Researcher: How does an antibody grip a surface where exposed strand backbone runs between acidic, basic and hydrophobic side chains? The target is a PEGA domain-containing protein from Alcaligenaceae.

Target sequence: MAVRVAVRPWGEVLINGRSRGVSPPLREISLAPGRYQVTVRNASAGDHSMTLTVAPDRPAVISHEFK

Starting antibody Fv: VH: QVQLQESGPGLVKPSETLSLTCTVSGGPIIGPFISLGWIRQPPGKGLEWIGSIYHGGRTVYNPSLKSRVTISVDTSKNQFSLKMNSMTAADTAVYYCARKSRQPYLSDGEQRLRIEVYWGQGTLVTVSS VL: QSALTQPPSVSGAPGQRVAISCTGSSADVGFGDDLHWYQQLPRTAPKLLIYGVDNRPSGVPDRFSGSQSGTSASLVITGLQPEDEADYFCQSRLTSTQAYVFGTGTKVTVL

Predicted structure:
């Protein structure tokens, strides 16, 4: 399942504690259906965490804006 | 290549403030993927993380030390510093500075992560009257 | 009362395999990409040995490997060499505070 990623101004995206890259330029992560712990990490702003549920018929998005 | 060197007094009186500086050569101390840290090791004992400072000035400290610790950066000298108030004999330790960088890169179409950590040689700080 | 516990010592003969555990005291210990291992040779500063559970920096021999299962992590040294005699520390990050913590440390002795 493709999960869209949009972090502003930027952030490293960790899925269950493992980095999948930095957005931007990371725009998409492939994840199997299930529940995930997502952390978006920006050095200046710190961590922002969320639970993500990926389902076959439901598009999922990882989106966050650091102030 | 990146090198770090601690400097400051080797002897501090009880109740006084420790002030240490770390000079970094061969690389920047500012960047979105750079963090700067202080760690200490009492003689014959393990490592204790004191705190880190990140791009933009955000700090995170060891909760047990947080009330006594300040970490700061002087970009004009490529230096960062530790100030620790109210020193006691229990604070006698070798103090290390460290610079960590995280660098994402592409390999075979996948983003991967490279981490580098450089440590200073350490400086012994003794707290004694 | 460390959040990360390691055995105080392990030993092995040259060529043997040793393993060092690093056990988190609670789910607050993040591990994953925040789990690192450091080697400290006698009278020297620590050196990064393994980062993000299982990644070796350039220059670290492939006889060193790392793994994680739940709140427990392991560093394995195969083909033990005399120069591997050192102190080994795991490190991770607490999710609640974002503070780092070192493990209690393990002395590896080569017999």
């Amino acid at each position: 399942m493709a999960v869209r990623v949009a972090v502003r101004p930027w952030g490293e995206v960790l899925i269950n504690g493992r980095s999948r890259g930095v957005s931007p330029p990371l725009r998409e992560i492939s994840l199997a259906p299930g529940r995930y712990q997502v952390t978006v990490r920006n050095a200046s702003a710190g961590d922002h965490s969320m639970t993500l549920t990926v389902a076959p018929d439901r598009p999922a998005v990882i989106s966050h804006e650091f102030k | 290549q990146v090198q770090l060197q601690e400097s400051g007094p080797g002897l501090v009186k009880p109740s006084e403030t420790l002030s240490l500086t770390c000079t970094v050569s061969g690389g920047p101390i500012i960047g979105p993927f750079i963090s700067l840290g202080w760690i200490r090791q009492p003689p014959g004992k393990g490592l204790e993380w004191i705190g880190s400072i990140y791009h933009g000035g955000r700090t995170v400290y060891n909760p047990s030390l947080k009330s006594r610790v300040t970490i700061s950066v002087d970009t004009s000298k490529n230096q960062f510093s530790l100030k620790m108030n109210s020193m006691t004999a229990a604070d006698t330790a070798v103090y290390y500075c460290a610079r960590k960088s995280r660098q994402p890169y592409l390999s075979d179409g996948e983003q991967r992560l490279r981490i580098e950590v450089y440590w200073g040689q350490g400086t012994l700080v003794t707290v004694s009257s | 009362q460390s959040a990360l516990t390691q055995p105080p010592s392990v030993s092995g003969a040259p060529g043997q395999r040793v393993a060092i555990s690093c056990t988190g005291s609670s789910a607050d210990v993040g591990f994953g990409d925040d789990l690192h291992w450091y080697q400290q040779l006698p009278r020297t500063a620590p050196k990064l040995l393994i980062y993000g559970v299982d990644n070796r920096p350039s220059g670290v021999p492939d006889r060193f490997s790392g793994s994680q299962s739940g709140t427990s992590a392991s560093l394995v040294i195969t083909g033990l060499q005399p120069e591997d005699e050192a102190d080994y520390f795991c490190q991770s990050r607490l999710t609640s505070t974002q503070a780092y913590v070192f493990g209690t440390g393990t002395k590896v002795t080569v017999l």

Modeller: It has to match charge, shape and hydrogen bonding together. All structures and binding outcomes here are computed, not measured. Numbering runs sequentially along each chain.

Researcher: What does the first step, heavy-chain I29L+L106N, do?

Modeller: Neither original residue holds a steady target contact. The pair is predicted to improve binding and becomes the current lead. The replacements make no lasting contact either, so the interface doesn't explain the gain.

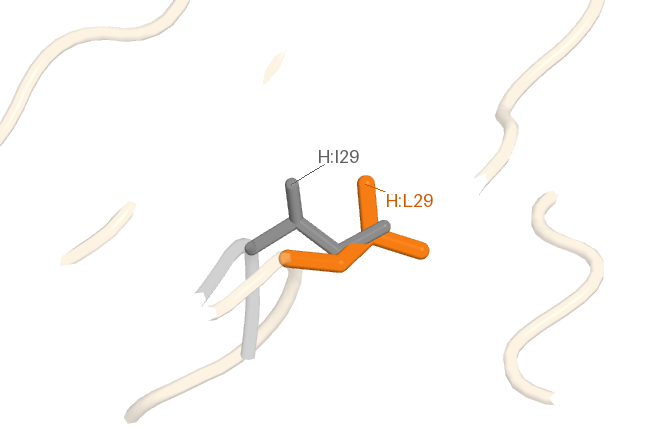
Heavy-chain I29L, with the old side chain gray and the new orange; target residues, blue in close-ups, are too distant to appear. Each close-up shows one of several predicted models, with close polar atoms joined by dashes; some don't hold up in repeat predictions, and the text doesn't count them.

Researcher: What about heavy-chain L29I+P104F?

Modeller: Leu29 has no steady partner, and Pro104 grazes target Val22. Predicted binding is essentially unchanged, so the lead stays. Phe104 covers target Glu12, Gly21 and Val22, and heavy-chain Gln111 gains a hydrogen bond to Val22's backbone. Reverting position 29 might offset a benefit.

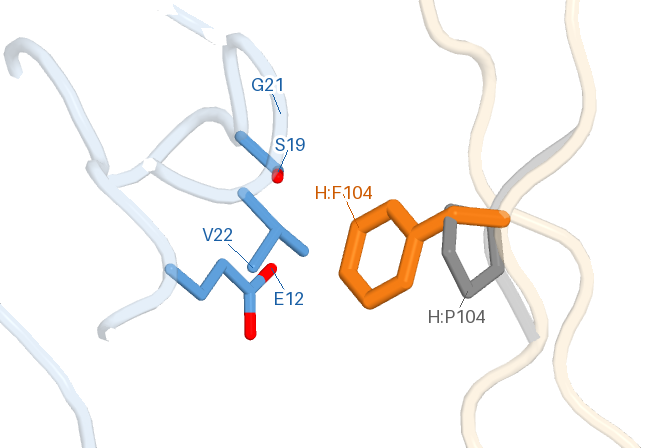
Heavy-chain P104F with target Glu12, Ser19, Gly21 and Val22.

Researcher: And heavy-chain Q111L with light-chain R93Q?

Modeller: Gln111 rests against target Arg20 and Gly21, while Arg93 forms a salt bridge with target Asp47, close to target Arg41. Predicted binding is sharply reduced. No reliable pose emerges, but losing that bridge is a plausible cause.

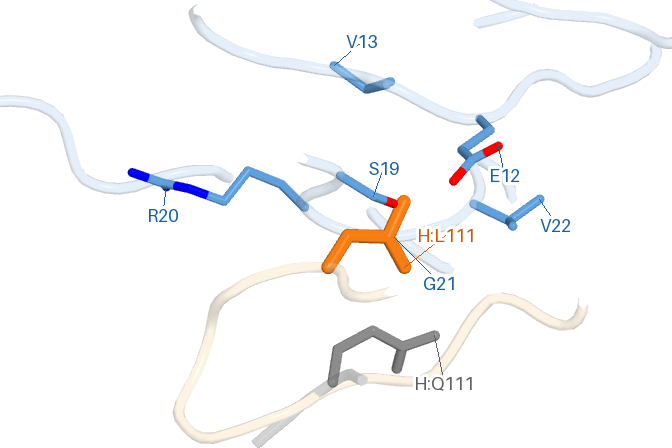
Heavy-chain Q111L with target Arg20, Gly21 and Val22.

Researcher: What happens with heavy-chain L113F and light-chain D33E+D54N?

Modeller: Leu113 brushes target Glu12. Both aspartates pair with target Arg18, and Asp33 also hydrogen-bonds to the target backbone at Gly17 and Ser19. This step ranks far lower. Phe113 and Glu33 add packing, but Glu33 loses the Ser19 bond and approaches the negative Glu12, while Asn54 gives up its salt bridge. Those polar costs probably outweigh the packing.

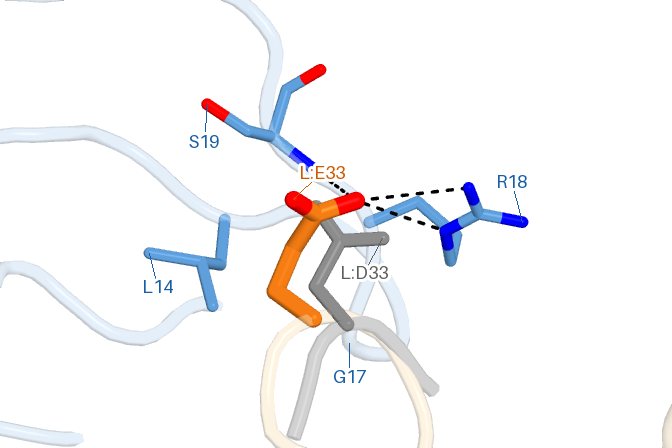
Light-chain D33E with target Leu14, Gly17, Arg18 and Ser19.

Researcher: How does heavy-chain Y54D with light-chain N55R+R93V fare?

Modeller: Tyr54 lies against target Ala43, Asn55 skims target Arg18, and Arg93 pairs with target Asp47. The predicted effect is strongly negative, with no dependable pose. Removing Arg93 is again a suspect, though lost aromatic packing or a new positive charge near Arg18 could also matter.

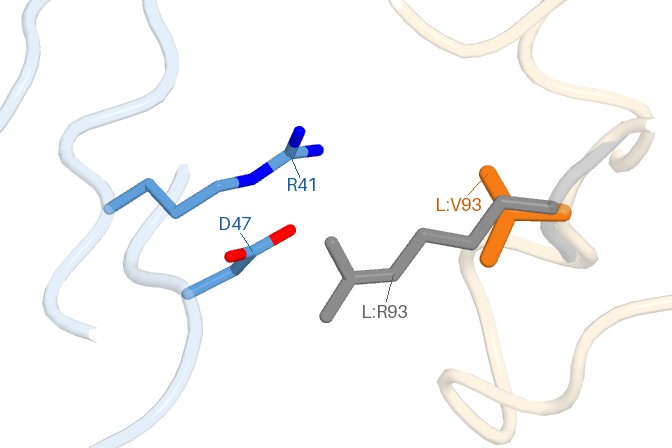
Light-chain R93V with target Arg41 and Asp47.

Researcher: What of heavy-chain P104F+S107V with light-chain D54E?

Modeller: Pro104 only grazes target Val22, Ser107 has no steady partner, and Asp54 pairs with target Arg18. These swaps are expected to enhance affinity, and all enter the current lead. Phe104 again spreads over target Glu12, Gly21 and Val22, and heavy-chain Gln111 bonds to Val22's backbone. Glu54 keeps the salt bridge, while Val107 finds no regular contact. A flat ring plausibly suits the space over a glycine, although no swap is isolated here.

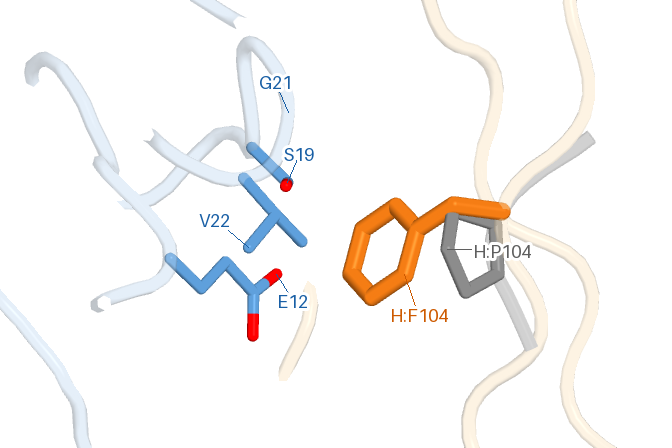
Heavy-chain P104F with target Glu12, Ser19, Gly21 and Val22.

Researcher: And heavy-chain R58K with light-chain G52A?

Modeller: Arg58 hydrogen-bonds to the backbone of target Ala43 and lies along target Ser44 to Gly46. Gly52's backbone bonds to target Arg18. The pair is predicted to impair binding severely, leaving the pose uncertain. Lysine may not reproduce arginine's flat hydrogen-bonding group, or alanine may disturb the light-chain loop.

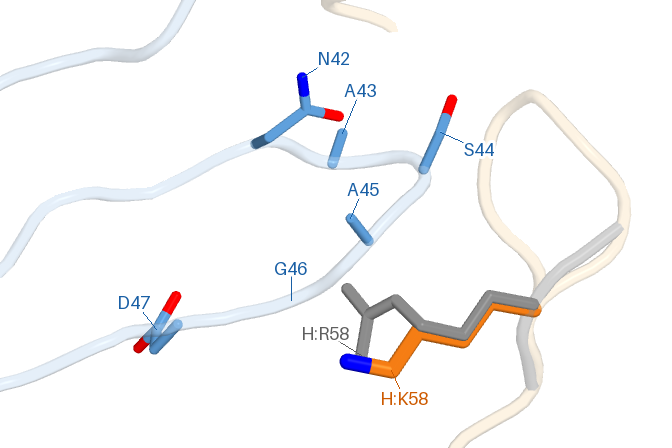
Heavy-chain R58K with target Asn42 through Asp47.

Researcher: What about heavy-chain P32G with light-chain D34G?

Modeller: Pro32 sits against target Trp10, and Asp34 forms a salt bridge with target Arg41. The variant ranks much lower and cannot be placed reliably. Glycines supply neither the ring nor the charge, and may also loosen both loops.

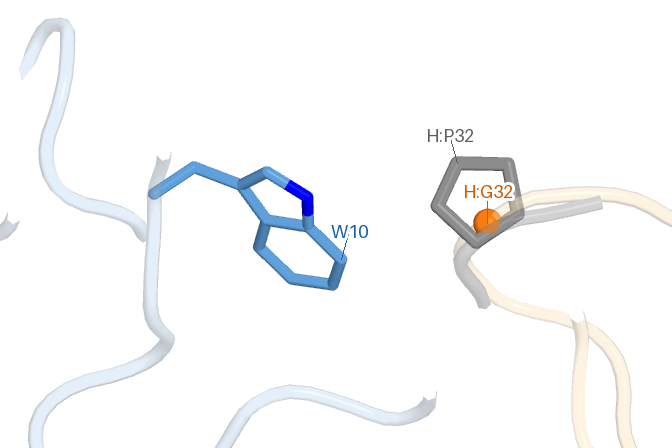
Heavy-chain P32G with target Trp10.

Researcher: How about heavy-chain F104L with light-chain D33I?

Modeller: Phe104 covers the target patch around Gly21, while Asp33 engages target Gly17, Arg18 and Ser19. Expected affinity falls steeply. The geometry is unresolved, but isoleucine cannot make a side-chain hydrogen bond, and leucine may fit the patch less well.

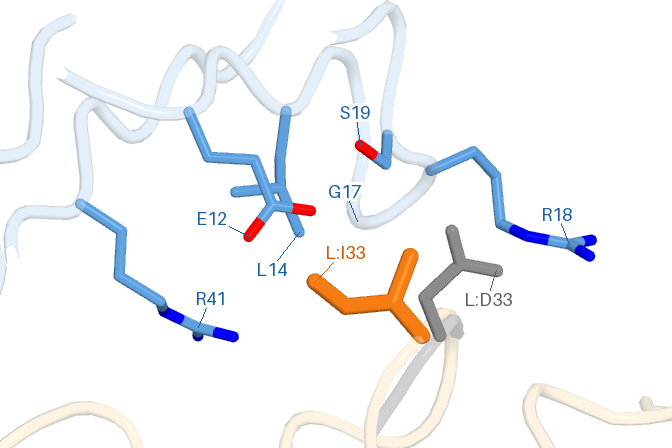
Light-chain D33I with target Gly17, Arg18, Ser19 and their neighbours.

Researcher: What does heavy-chain R58I+F104K do?

Modeller: Arg58 holds the target stretch from Ala43 to Gly46, and Phe104 contacts target Glu12, Gly21 and Val22. Predicted binding is greatly reduced, without a trustworthy pose. Losing arginine's hydrogen bond, putting a charge beside Val22, or both could be responsible.

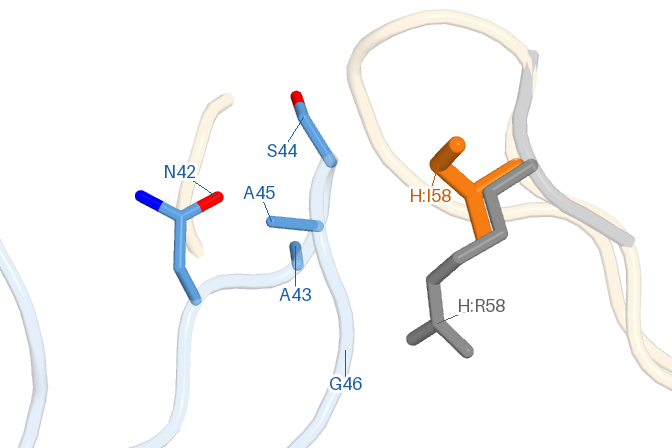
Heavy-chain R58I with target Asn42 through Gly46.

Researcher: And heavy-chain P32I with light-chain G32S+V53Q?

Modeller: Pro32 meets target Trp10, Gly32 skims target Gly17 and Arg18, and Val53 brushes that same arginine. The predicted effect is negative. Ile32 keeps the tryptophan contact and the other replacements pack more closely, but hydrogen bonds disappear between light-chain Gly52 and target Arg18, and between light-chain Gln98 and target Asp47. The added bulk may shift the light chain.

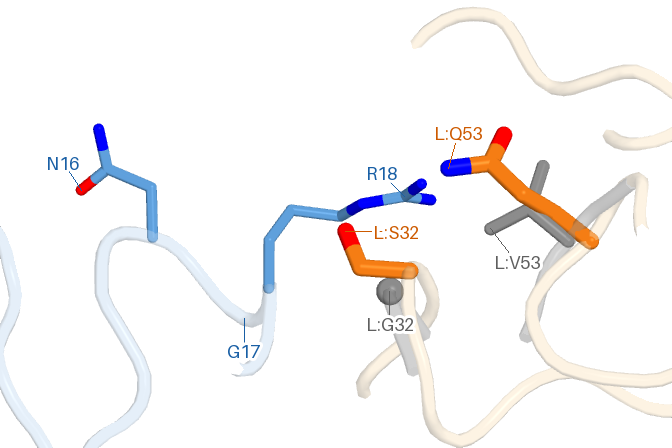
Light-chain G32S+V53Q with target Asn16, Gly17 and Arg18.

Researcher: What comes of heavy-chain H55S+R102Q?

Modeller: His55 bonds through its backbone to target Ser44. Arg102 pairs with target Glu12, near target Arg41. The swaps are expected to reduce affinity greatly. With no clear pose, I can only infer that the lost salt bridge may cost more than relieving repulsion from Arg41 saves.

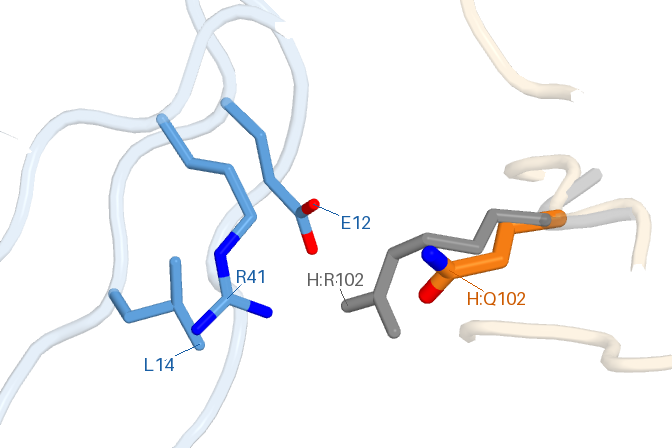
Heavy-chain R102Q with target Glu12, Leu14 and Arg41.

Researcher: And light-chain V53T+E54D?

Modeller: Val53 lightly touches target Arg18, and Glu54 pairs with its charge. Predicted binding is about unchanged, so the current lead stands. Both contacts survive, suggesting that either acid serves at position 54.

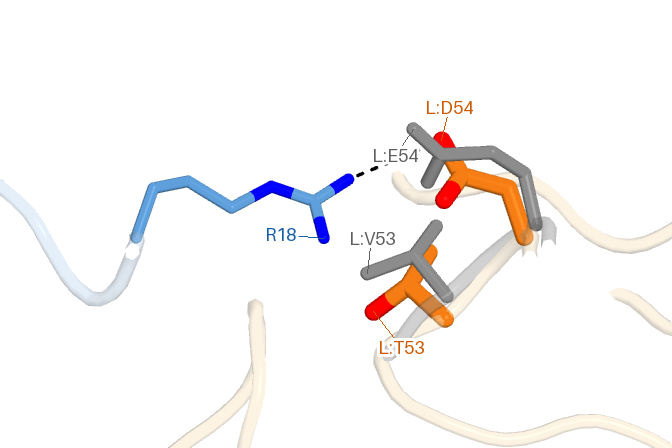
Light-chain V53T+E54D with target Arg18.

Researcher: How does heavy-chain Y54W with light-chain G52R compare?

Modeller: Tyr54 leans on target Ala43, and Gly52's backbone bonds to target Arg18. This step ranks lower. Both interactions persist, but Arg52 brings a positive charge close to Arg18, so repulsion is a likely contributor.

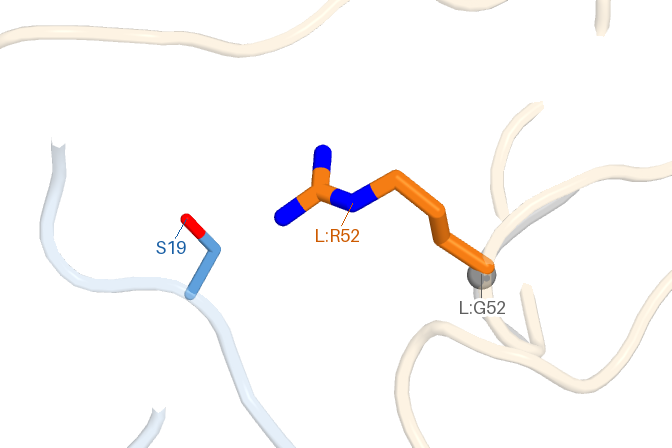
Light-chain G52R with target Ser19.

Researcher: What about heavy-chain H55F with light-chain D33S?

Modeller: His55's backbone bonds to target Ser44, while Asp33 bonds to target Gly17 and Ser19 and pairs with target Arg18. Predicted binding is improved, and both swaps join the current lead. Phe55 and Ser33 preserve those hydrogen bonds, although the salt bridge goes, as does light-chain Gly52's bond to Arg18. Light-chain Val53 and Arg93 now nestle against target Arg18 and Arg41, respectively. Serine may satisfy the backbone without bringing an acid near target Glu12, but phenylalanine's share cannot be separated.

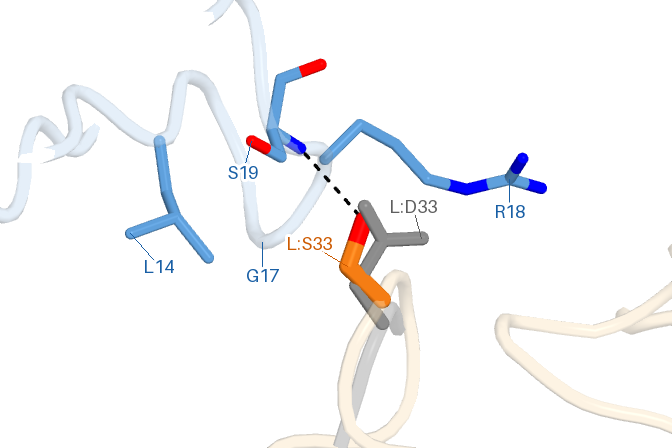
Light-chain D33S with target Leu14, Gly17, Arg18 and Ser19.

Researcher: And heavy-chain F33V with light-chain S33E?

Modeller: Phe33 contacts target Trp10 and Val22, and Ser33 bonds to target Gly17 and Ser19. The predicted effect is strongly negative. Val33 has no steady contact, and neighbouring heavy-chain Pro32 also leaves Trp10. Glu33 restores a salt bridge to target Arg18 but loses the Ser19 bond. The bridge apparently cannot make up for these losses.

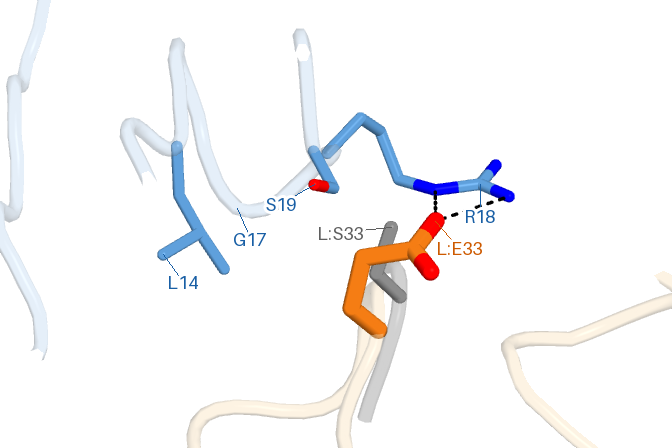
Light-chain S33E with target Leu14, Gly17, Arg18 and Ser19.

Researcher: What happens with heavy-chain F55L and light-chain S33W?

Modeller: Phe55's backbone bonds to target Ser44, and Ser33 holds the target backbone at Gly17 and Ser19. The pair is predicted to impair binding greatly, and no convincing pose emerges. Tryptophan is probably too bulky for serine's place, though leucine may contribute.

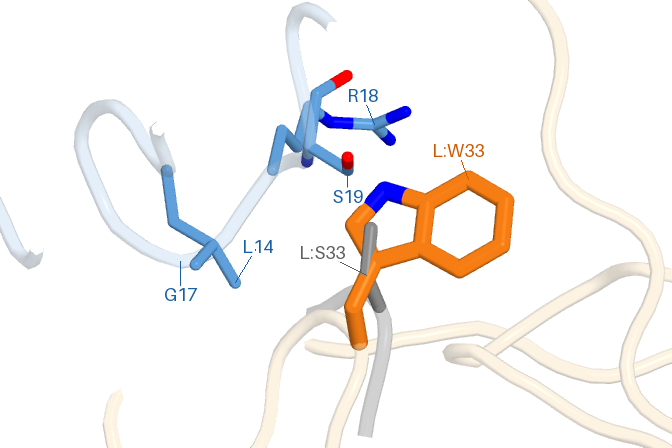
Light-chain S33W with target Leu14, Gly17, Arg18 and Ser19.

Researcher: Which design ranks highest overall?

Modeller: The one carrying heavy-chain I29L+H55F+P104F+L106N+S107V and light-chain D33S+D54E. It ranks far above the start, with a confidently predicted interface.

Its sequence: VH: QVQLQESGPGLVKPSETLSLTCTVSGGPLIGPFISLGWIRQPPGKGLEWIGSIYFGGRTVYNPSLKSRVTISVDTSKNQFSLKMNSMTAADTAVYYCARKSRQFYNVDGEQRLRIEVYWGQGTLVTVSS VL: QSALTQPPSVSGAPGQRVAISCTGSSADVGFGSDLHWYQQLPRTAPKLLIYGVENRPSGVPDRFSGSQSGTSASLVITGLQPEDEADYFCQSRLTSTQAYVFGTGTKVTVL

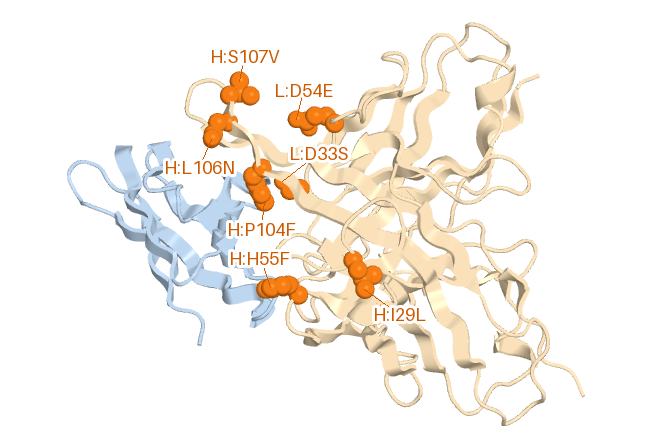
The final complex, with the target pale blue, the binder pale orange and side chains that differ from the start as orange spheres.

Researcher: So what does this target want from a binder?

Modeller: The predictions favor complementary charges: heavy-chain Arg102 for target Glu12, light-chain Asp34 for target Arg41, light-chain Arg93 for target Asp47, and either acid at light-chain position 54 for target Arg18. They favor rings over target Trp10, Gly21 and Val22, supplied by heavy-chain Pro32, Phe33 and Phe104. They also favor partners for exposed backbone: heavy-chain Arg58 at target Ala43, heavy-chain Gln111 at target Val22, and a small polar residue such as light-chain Ser33 at target Gly17 and Ser19.

Because the swaps came in groups, individual preferences remain inferences. Still, the predictions argue against long or bulky side chains at light-chain position 33, added positive charge beside target Arg18, and shrinking the residues that cover target Trp10.